# Reshaping a nanobody against an ACT domain-containing protein

The target was an ACT domain-containing protein from the Telluria group, possibly a single domain of it. The site in question was a helical surface with an adjoining loop.

Target sequence: MPIPAPPRYSGSMELHEKIFRLRVERDVATATMETVLAVLRRGGLGLHSLSMAPGRHGVDVHVRVQADAPEPLLLCRLRLCNIIGVLKIRELPSAPDRRT

Starting nanobody: QVQLVESGGGLVQAGGSLRLSCAASGSTFPFFLMGWYRQAPGKQRDFLAVIDINGNTEYADSVKGRFTISRDNAKNTAYLQMNSLKVEDTAVYYCAAAYPGETTLRYWGQGTQVTVSS

Here is the predicted structure of the unmutated complex.
Amino acid sequence: MPIPAPPRYSGSMELHEKIFRLRVERDVATATMETVLAVLRRGGLGLHSLSMAPGRHGVDVHVRVQADAPEPLLLCRLRLCNIIGVLKIRELPSAPDRRT
Amino acid sequence: QVQLVESGGGLVQAGGSLRLSCAASGSTFPFFLMGWYRQAPGKQRDFLAVIDINGNTEYADSVKGRFTISRDNAKNTAYLQMNSLKVEDTAVYYCAAAYPGETTLRYWGQGTQVTVSS
Repeated sequence: MPIPAPPRYSGSMELHEKIFRLRVERDVATATMETVLAVLRRGGLGLHSLSMAPGRHGVDVHVRVQADAPEPLLLCRLRLCNIIGVLKIRELPSAPDRRT
Repeated sequence: QVQLVESGGGLVQAGGSLRLSCAASGSTFPFFLMGWYRQAPGKQRDFLAVIDINGNTEYADSVKGRFTISRDNAKNTAYLQMNSLKVEDTAVYYCAAAYPGETTLRYWGQGTQVTVSS
């Protein structure tokens, strides 16, 4: 019988990373962010950093996530863009992290 | 309950094409995500492609340009068009799916064999 979930690529020496910029609806921002974090947790993604700042038409959120394979990050983007309360999502270039 | 059934596998010569289908039964709502994976004997399962309910797609680099995922939401069915097949594409192909709110691909088919001969 096939394995019910895709394997985690835990043996990889390669770290994959994506930065997503979300625009989140202000009036439901807390509930929306709970869902965002649940997506990350249930997807087995490493949360490197999360920042939020008020914007003119919502809350601007930057989330940097890591995985040891590319598949979880691809699924993550599609899951995030379909969250009610996420008004817009954009993937940013994976530049070297200046904070580390 | 909810079951996914793959079809369209078989034997094909290198350079040929096949179209796989994944039909859902026992489902009253369209899946949020549907995807395709494959596994060759003795190897890890490989991600191939995924499509969301709105038609947004992602592909593994290894099949980009040769494989195309699509879906028919009214039939709750996904398709994988595989062109320019190579012997290395020989594997069991699995369909997987998730509903809204599910963060993993929870539903899996039993697989269909694709064999590419030279």

All structures and binding outcomes here were predicted, and nothing was measured. Every swap was in the nanobody, numbered sequentially rather than by an antibody scheme. The starting sequence served as the first working design and had no reliable docked position, so its residues had no assignable contacts.

## Step 1: Leu33Met and Thr103Asn

Leu33 in CDR1 became a more flexible methionine, and Thr103 in CDR3 an asparagine. The variant was predicted to perform worse than the working design. It remained unplaced on the target, leaving no contacts to explain why.

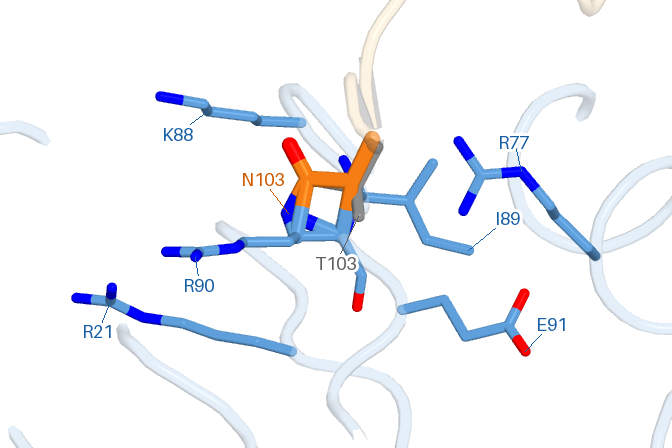
Thr103Asn in an overlay near target Arg77, Lys88 and Arg90, with the old side chain gray, the new one orange and target residues blue. These views use one predicted model apiece and draw its polar contacts as dashes; the discussion ignores those that don't recur across predictions.

## Step 2: Leu33Tyr and Asp52Tyr

Tyrosines replaced Leu33 and CDR2's Asp52, adding bulk and removing a charge. Predicted affinity fell. No dependable pose emerged, and neither ring could be blamed alone.

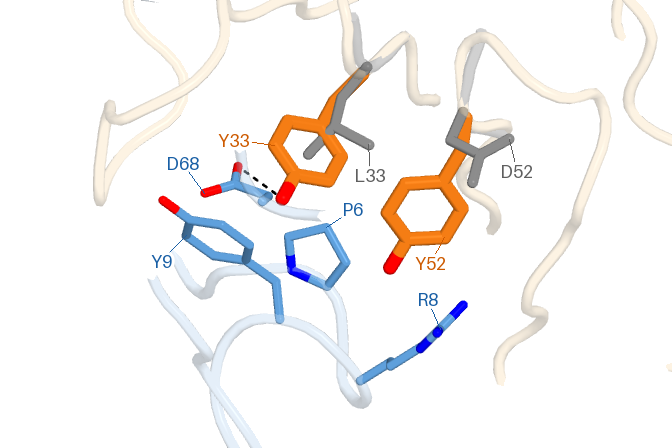
Leu33Tyr and Asp52Tyr in an overlay near target Pro6, Arg8 and Tyr9.

## Step 3: Asn56Asp

This CDR2 swap added a negative charge with little change in shape. The variant was expected to bind less tightly than the working design, though its uncertain placement offered no reason.

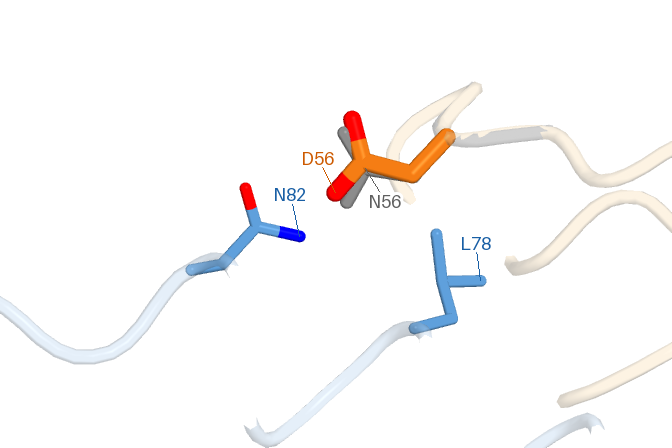
Asn56Asp in an overlay near target Leu78 and Asn82.

## Step 4: Glu58Tyr

CDR2's Glu58 traded its carboxylate for an aromatic ring. The swap impaired predicted binding, and docking stayed unresolved.

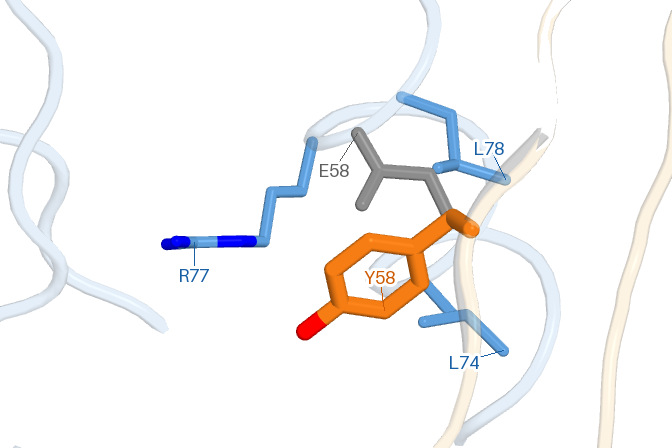
Glu58Tyr in an overlay near target Leu74, Arg77 and Leu78.

## Step 5: Thr103Gln

Thr103, still without a known partner, became a longer polar residue. Computed binding was about as strong as the working design's. Gln103 rested against the target's Arg42, but the contact brought no evident benefit and the swap was not kept.

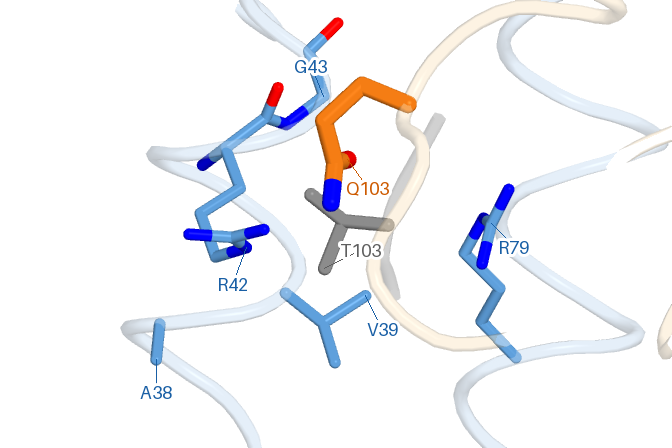
Thr103Gln with target Val39, Arg42 and Arg79.

## Step 6: Arg106Lys

Lysine replaced Arg106 in CDR3. The variant performed on par with the working design in the prediction and still lacked a settled pose. The two positive side chains seemed interchangeable, and arginine stayed.

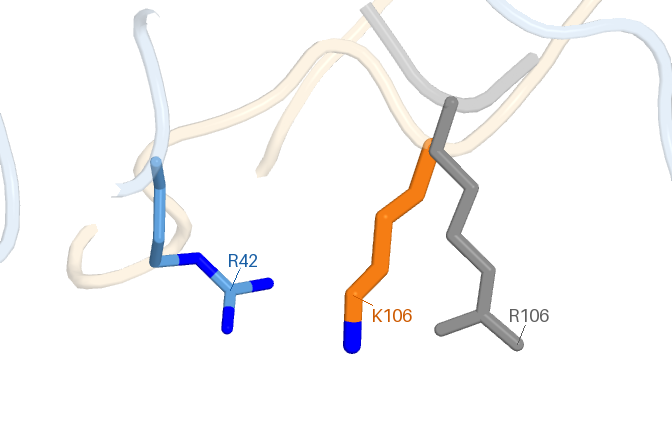
Arg106Lys with target Arg42.

## Step 7: Phe32Tyr and Leu33Glu

In CDR1, Phe32 gained a hydroxyl and Leu33 became acidic. The variant was predicted to lose affinity. With no credible complex, the cause remained open.

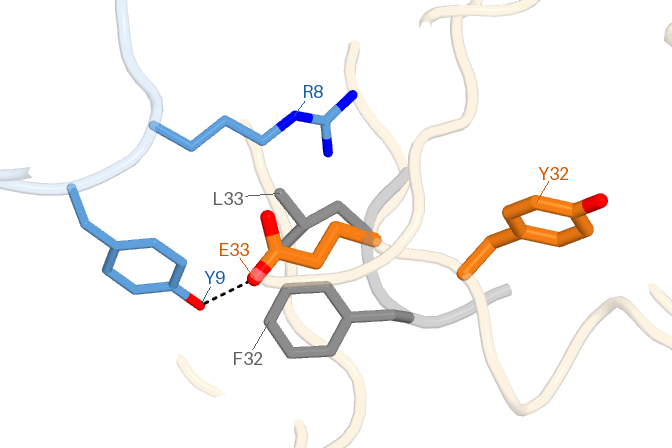
Phe32Tyr and Leu33Glu in an overlay near target Arg8 and Tyr9.

## Step 8: Thr103Glu and Leu105Lys

Opposite charges replaced two neutral CDR3 residues. This variant was expected to bind less tightly, and neither new side chain could be assigned a partner.

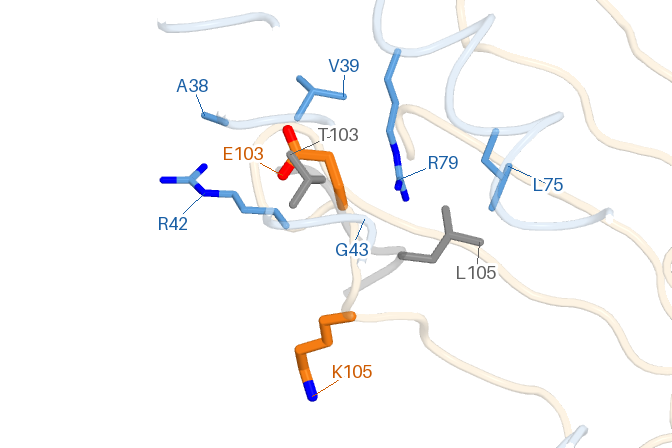
Thr103Glu and Leu105Lys with target Arg42, Leu75 and Arg79.

## Step 9: Glu58Val

Glu58 next became a small, branched hydrophobic residue. Modelled binding suffered, and the nanobody's position remained uncertain.

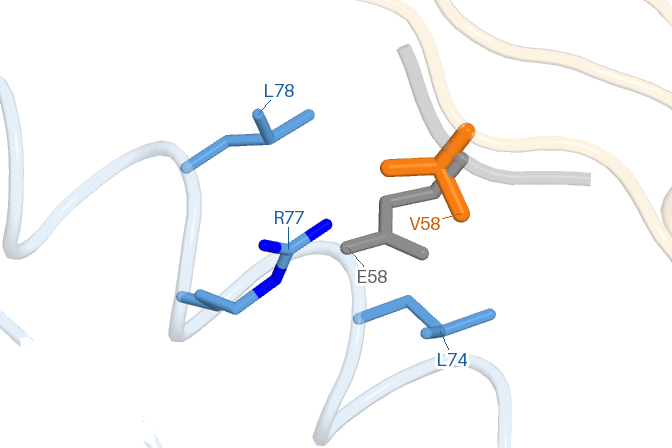
Glu58Val with target Leu74, Arg77 and Leu78.

## Step 10: Glu58Met

Methionine kept roughly the reach of Glu58 without its charge. Binding was computed to be weaker, again without a trustworthy pose. Tyrosine, valine and methionine differ widely in shape, which suggested that the lost carboxylate was what mattered.

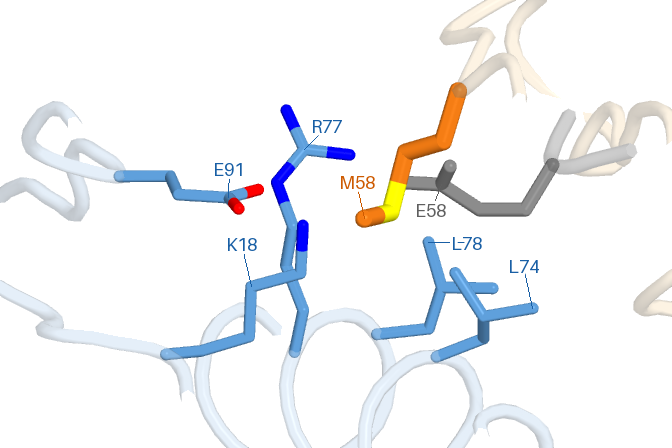
Glu58Met with target Leu74, Arg77 and Leu78.

## Step 11: Phe32Gly

Phe32, which had no assignable contact, lost its whole side chain. The variant was predicted to outperform the working design and replaced it. The nanobody now had a defined pose, with Gly32 just grazing the target's Asn82. So faint a contact hardly explained the gain; more plausibly, removing the ring cleared an obstruction or let CDR1 relax.

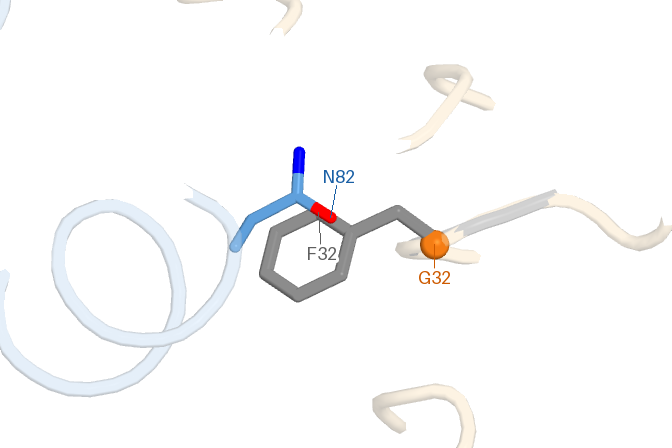
Phe32Gly in an overlay near target Asn82.

## Step 12: Thr57Phe and Arg106Asp

Thr57 in CDR2, whose backbone hydrogen-bonded to the target's Arg77, became phenylalanine. Arg106, which had no persistent contact, became aspartate. Predicted affinity rose sharply, and both swaps entered the working design.

Phe57 only brushed the target's Arg77 and Leu78, and Asp106 found no steady partner. Elsewhere, the nanobody's Thr104 settled against target Arg42, while its Val50 and Asp52 left target Leu78. Reversing a positive charge may have suited this arginine-rich surface, but the contacts did not account for so large a gain, and neither swap was tested alone.

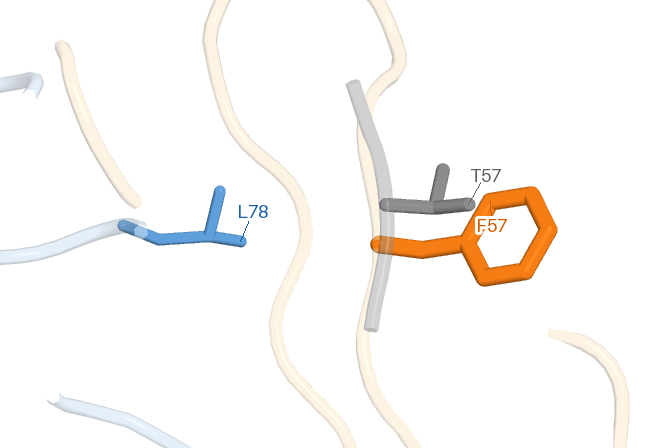
Thr57Phe with target Leu78.

## Step 13: Gly101Asp

Gly101 in CDR3 made a backbone-to-backbone hydrogen bond with the target's Asn82 before it became aspartate. The variant was expected to bind more tightly and became the working design.

Asp101 kept that bond, lay against the target's Ile84 and hydrogen-bonded to its backbone. The nanobody's Glu102 lost a backbone bond to Asn82, but Asp106 gained a salt bridge with target Arg42. A short carboxylate is a good acceptor for an exposed backbone amide, and this extra anchor probably helped seat CDR3.

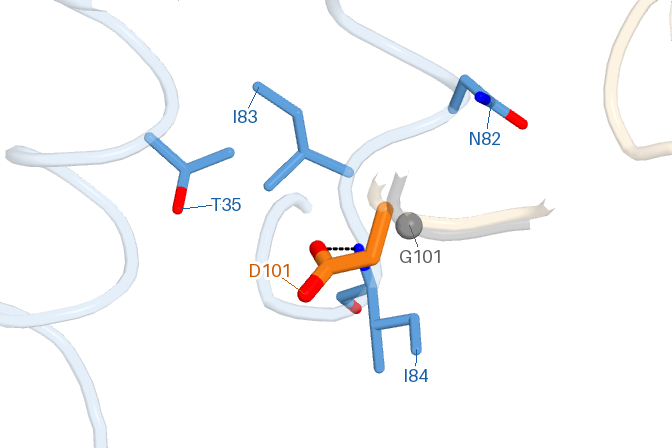
Gly101Asp with target Asn82, Ile83 and Ile84.

## Step 14: Leu33Ile

Leu33, by now nestled against the target's Leu78, Arg79 and Asn82, was exchanged for its isomer. The swap severely impaired predicted binding.

Ile33 held no lasting contact. The nanobody also lost Phe47's packing with target Leu74, Thr103's backbone bond to Arg79 and Asp106's salt bridge with Arg42. Hydrophobicity alone was apparently insufficient: branching closer to the backbone may have spoiled the fit and shifted the whole interface.

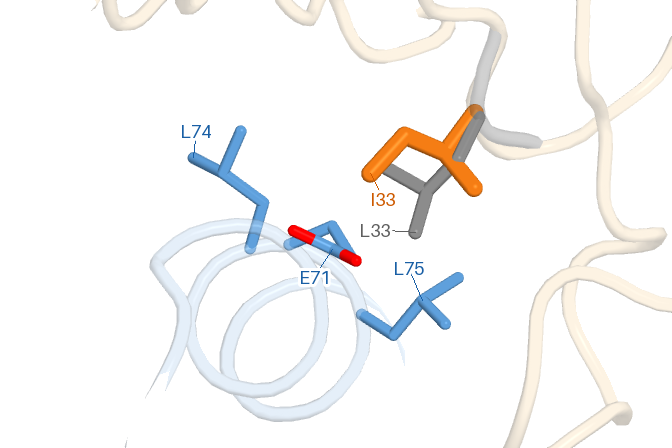
Leu33Ile in an overlay near target Glu71, Leu74 and Leu75.

## Step 15: Asp101Glu and Thr103Val

Asp101, which held the target's Asn82 and Ile84, was lengthened to glutamate, and Thr103 became valine. The threonine had touched target Ala38 and Val39, hydrogen-bonded to Arg42 and bonded through its backbone to Arg79. Computed binding was far weaker than the working design's.

Glu101 left its former partners, making instead a backbone bond to target Arg42. Val103 lay against Val39, Arg42 and Gly43 without hydrogen bonds. The nanobody's Val50 picked up target Leu75, but the Asp106 salt bridge disappeared. CDR3 seemed to have slipped, whether through the longer acid, the missing hydroxyl or both.

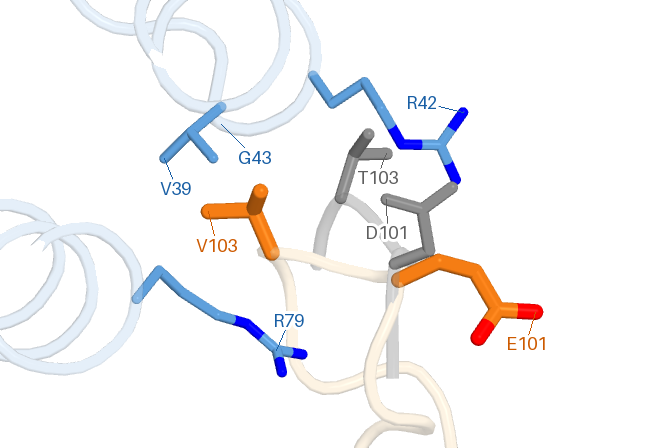
Asp101Glu and Thr103Val in an overlay near target Val39, Arg42 and Arg79.

## Step 16: Tyr99Gly

Tyr99 in CDR3, hydrogen-bonded through its backbone to the target's Asn82, was cut back to glycine. The variant was predicted to perform far worse and could no longer be placed reliably. Glycine can make the same backbone bond, so the ring may have been supporting the loop's shape.

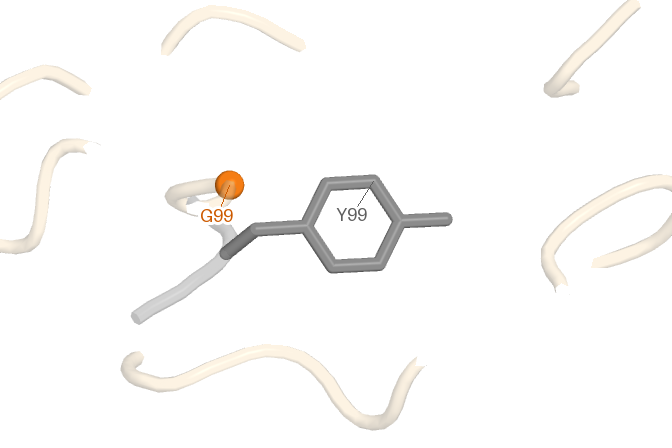
Tyr99Gly overlaid on the earlier pose, with no target residue close enough to draw.

## Step 17: Asn56Ile and Tyr99Leu

Asn56, in light contact with the target's Arg77 and Leu78, became isoleucine, while Tyr99, with its backbone bond to Asn82, became leucine. Predicted affinity dropped steeply and the defined pose was lost. That fitted a need for the ring at position 99, although Ile56 could also have been responsible.

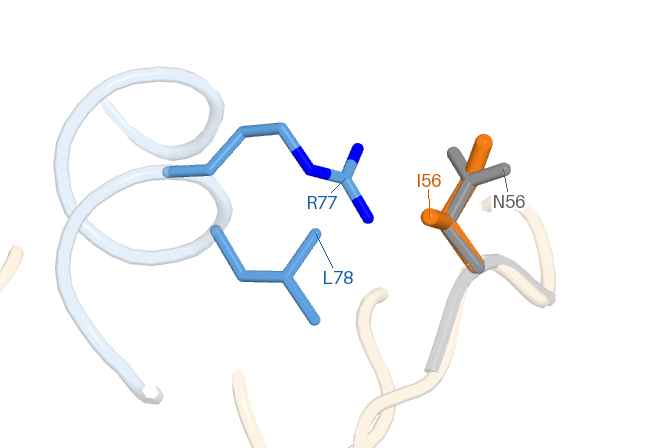
Asn56Ile overlaid on the earlier pose near target Arg77 and Leu78.

## Step 18: Gly32Asp and Leu105Ser

Gly32, which skimmed the target's Asn82, became aspartate; Leu105, at the edge of target Leu75, became serine. The variant was expected to bind much less tightly, and its docking became uncertain. A side chain at 32 may have brought back crowding, or Leu105 may have supported CDR3; the pair could not be separated.

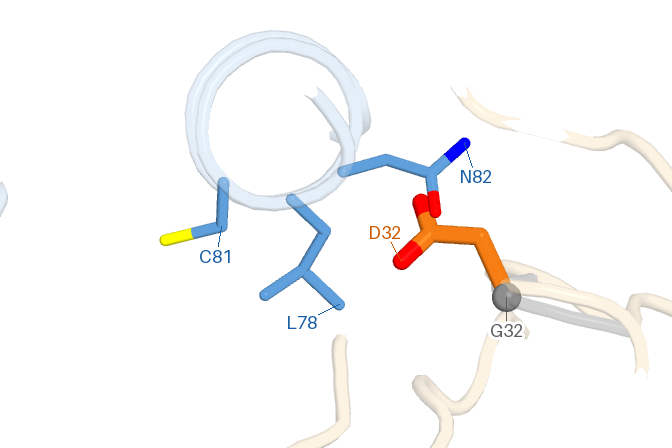
Gly32Asp overlaid on the earlier pose near target Leu78, Cys81 and Asn82.

## What this target wants from a binder

The best design came from step 13 and carried Phe32Gly, Thr57Phe, Gly101Asp and Arg106Asp. It had a confidently modelled interface and was predicted to bind far better than the start.

Final nanobody: QVQLVESGGGLVQAGGSLRLSCAASGSTFPFGLMGWYRQAPGKQRDFLAVIDINGNFEYADSVKGRFTISRDNAKNTAYLQMNSLKVEDTAVYYCAAAYPDETTLDYWGQGTQVTVSS

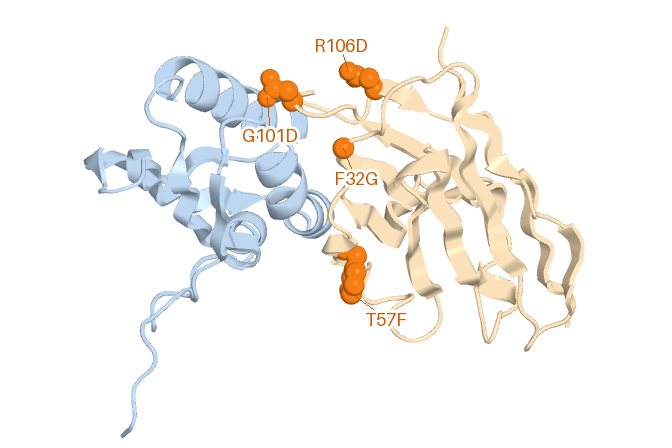
The final complex, with the target pale blue, the nanobody pale orange and side chains that differ from the start as orange spheres.

The predictions favored hydrophobic cover for the target's helical leucines, with acidic partners for nearby arginines. The nanobody's Leu33 met target Leu78, Arg79 and Asn82, and framework Phe47 covered Leu74 and Leu75. Glu58 lay against target Leu78 and formed a salt bridge with Arg77, a plausible reason why its neutral replacements had fared worse.

In CDR3, the models favored short polar side chains and a well-held backbone. Tyr99 and Asp101 made backbone bonds to target Asn82, while Pro100 and Asp101 engaged Ile84. Thr103 bridged target Ala38, Val39, Arg42 and Arg79, with Thr104 and Asp106 also converging on Arg42.

The predictions also preferred glycine at nanobody position 32, and argued against isoleucine at 33, removing the charge at 58 or losing the ring at 99. Lengthening Asp101 while removing Thr103's hydroxyl was likewise disfavored. On this surface, even conservative swaps could undo the modelled fit.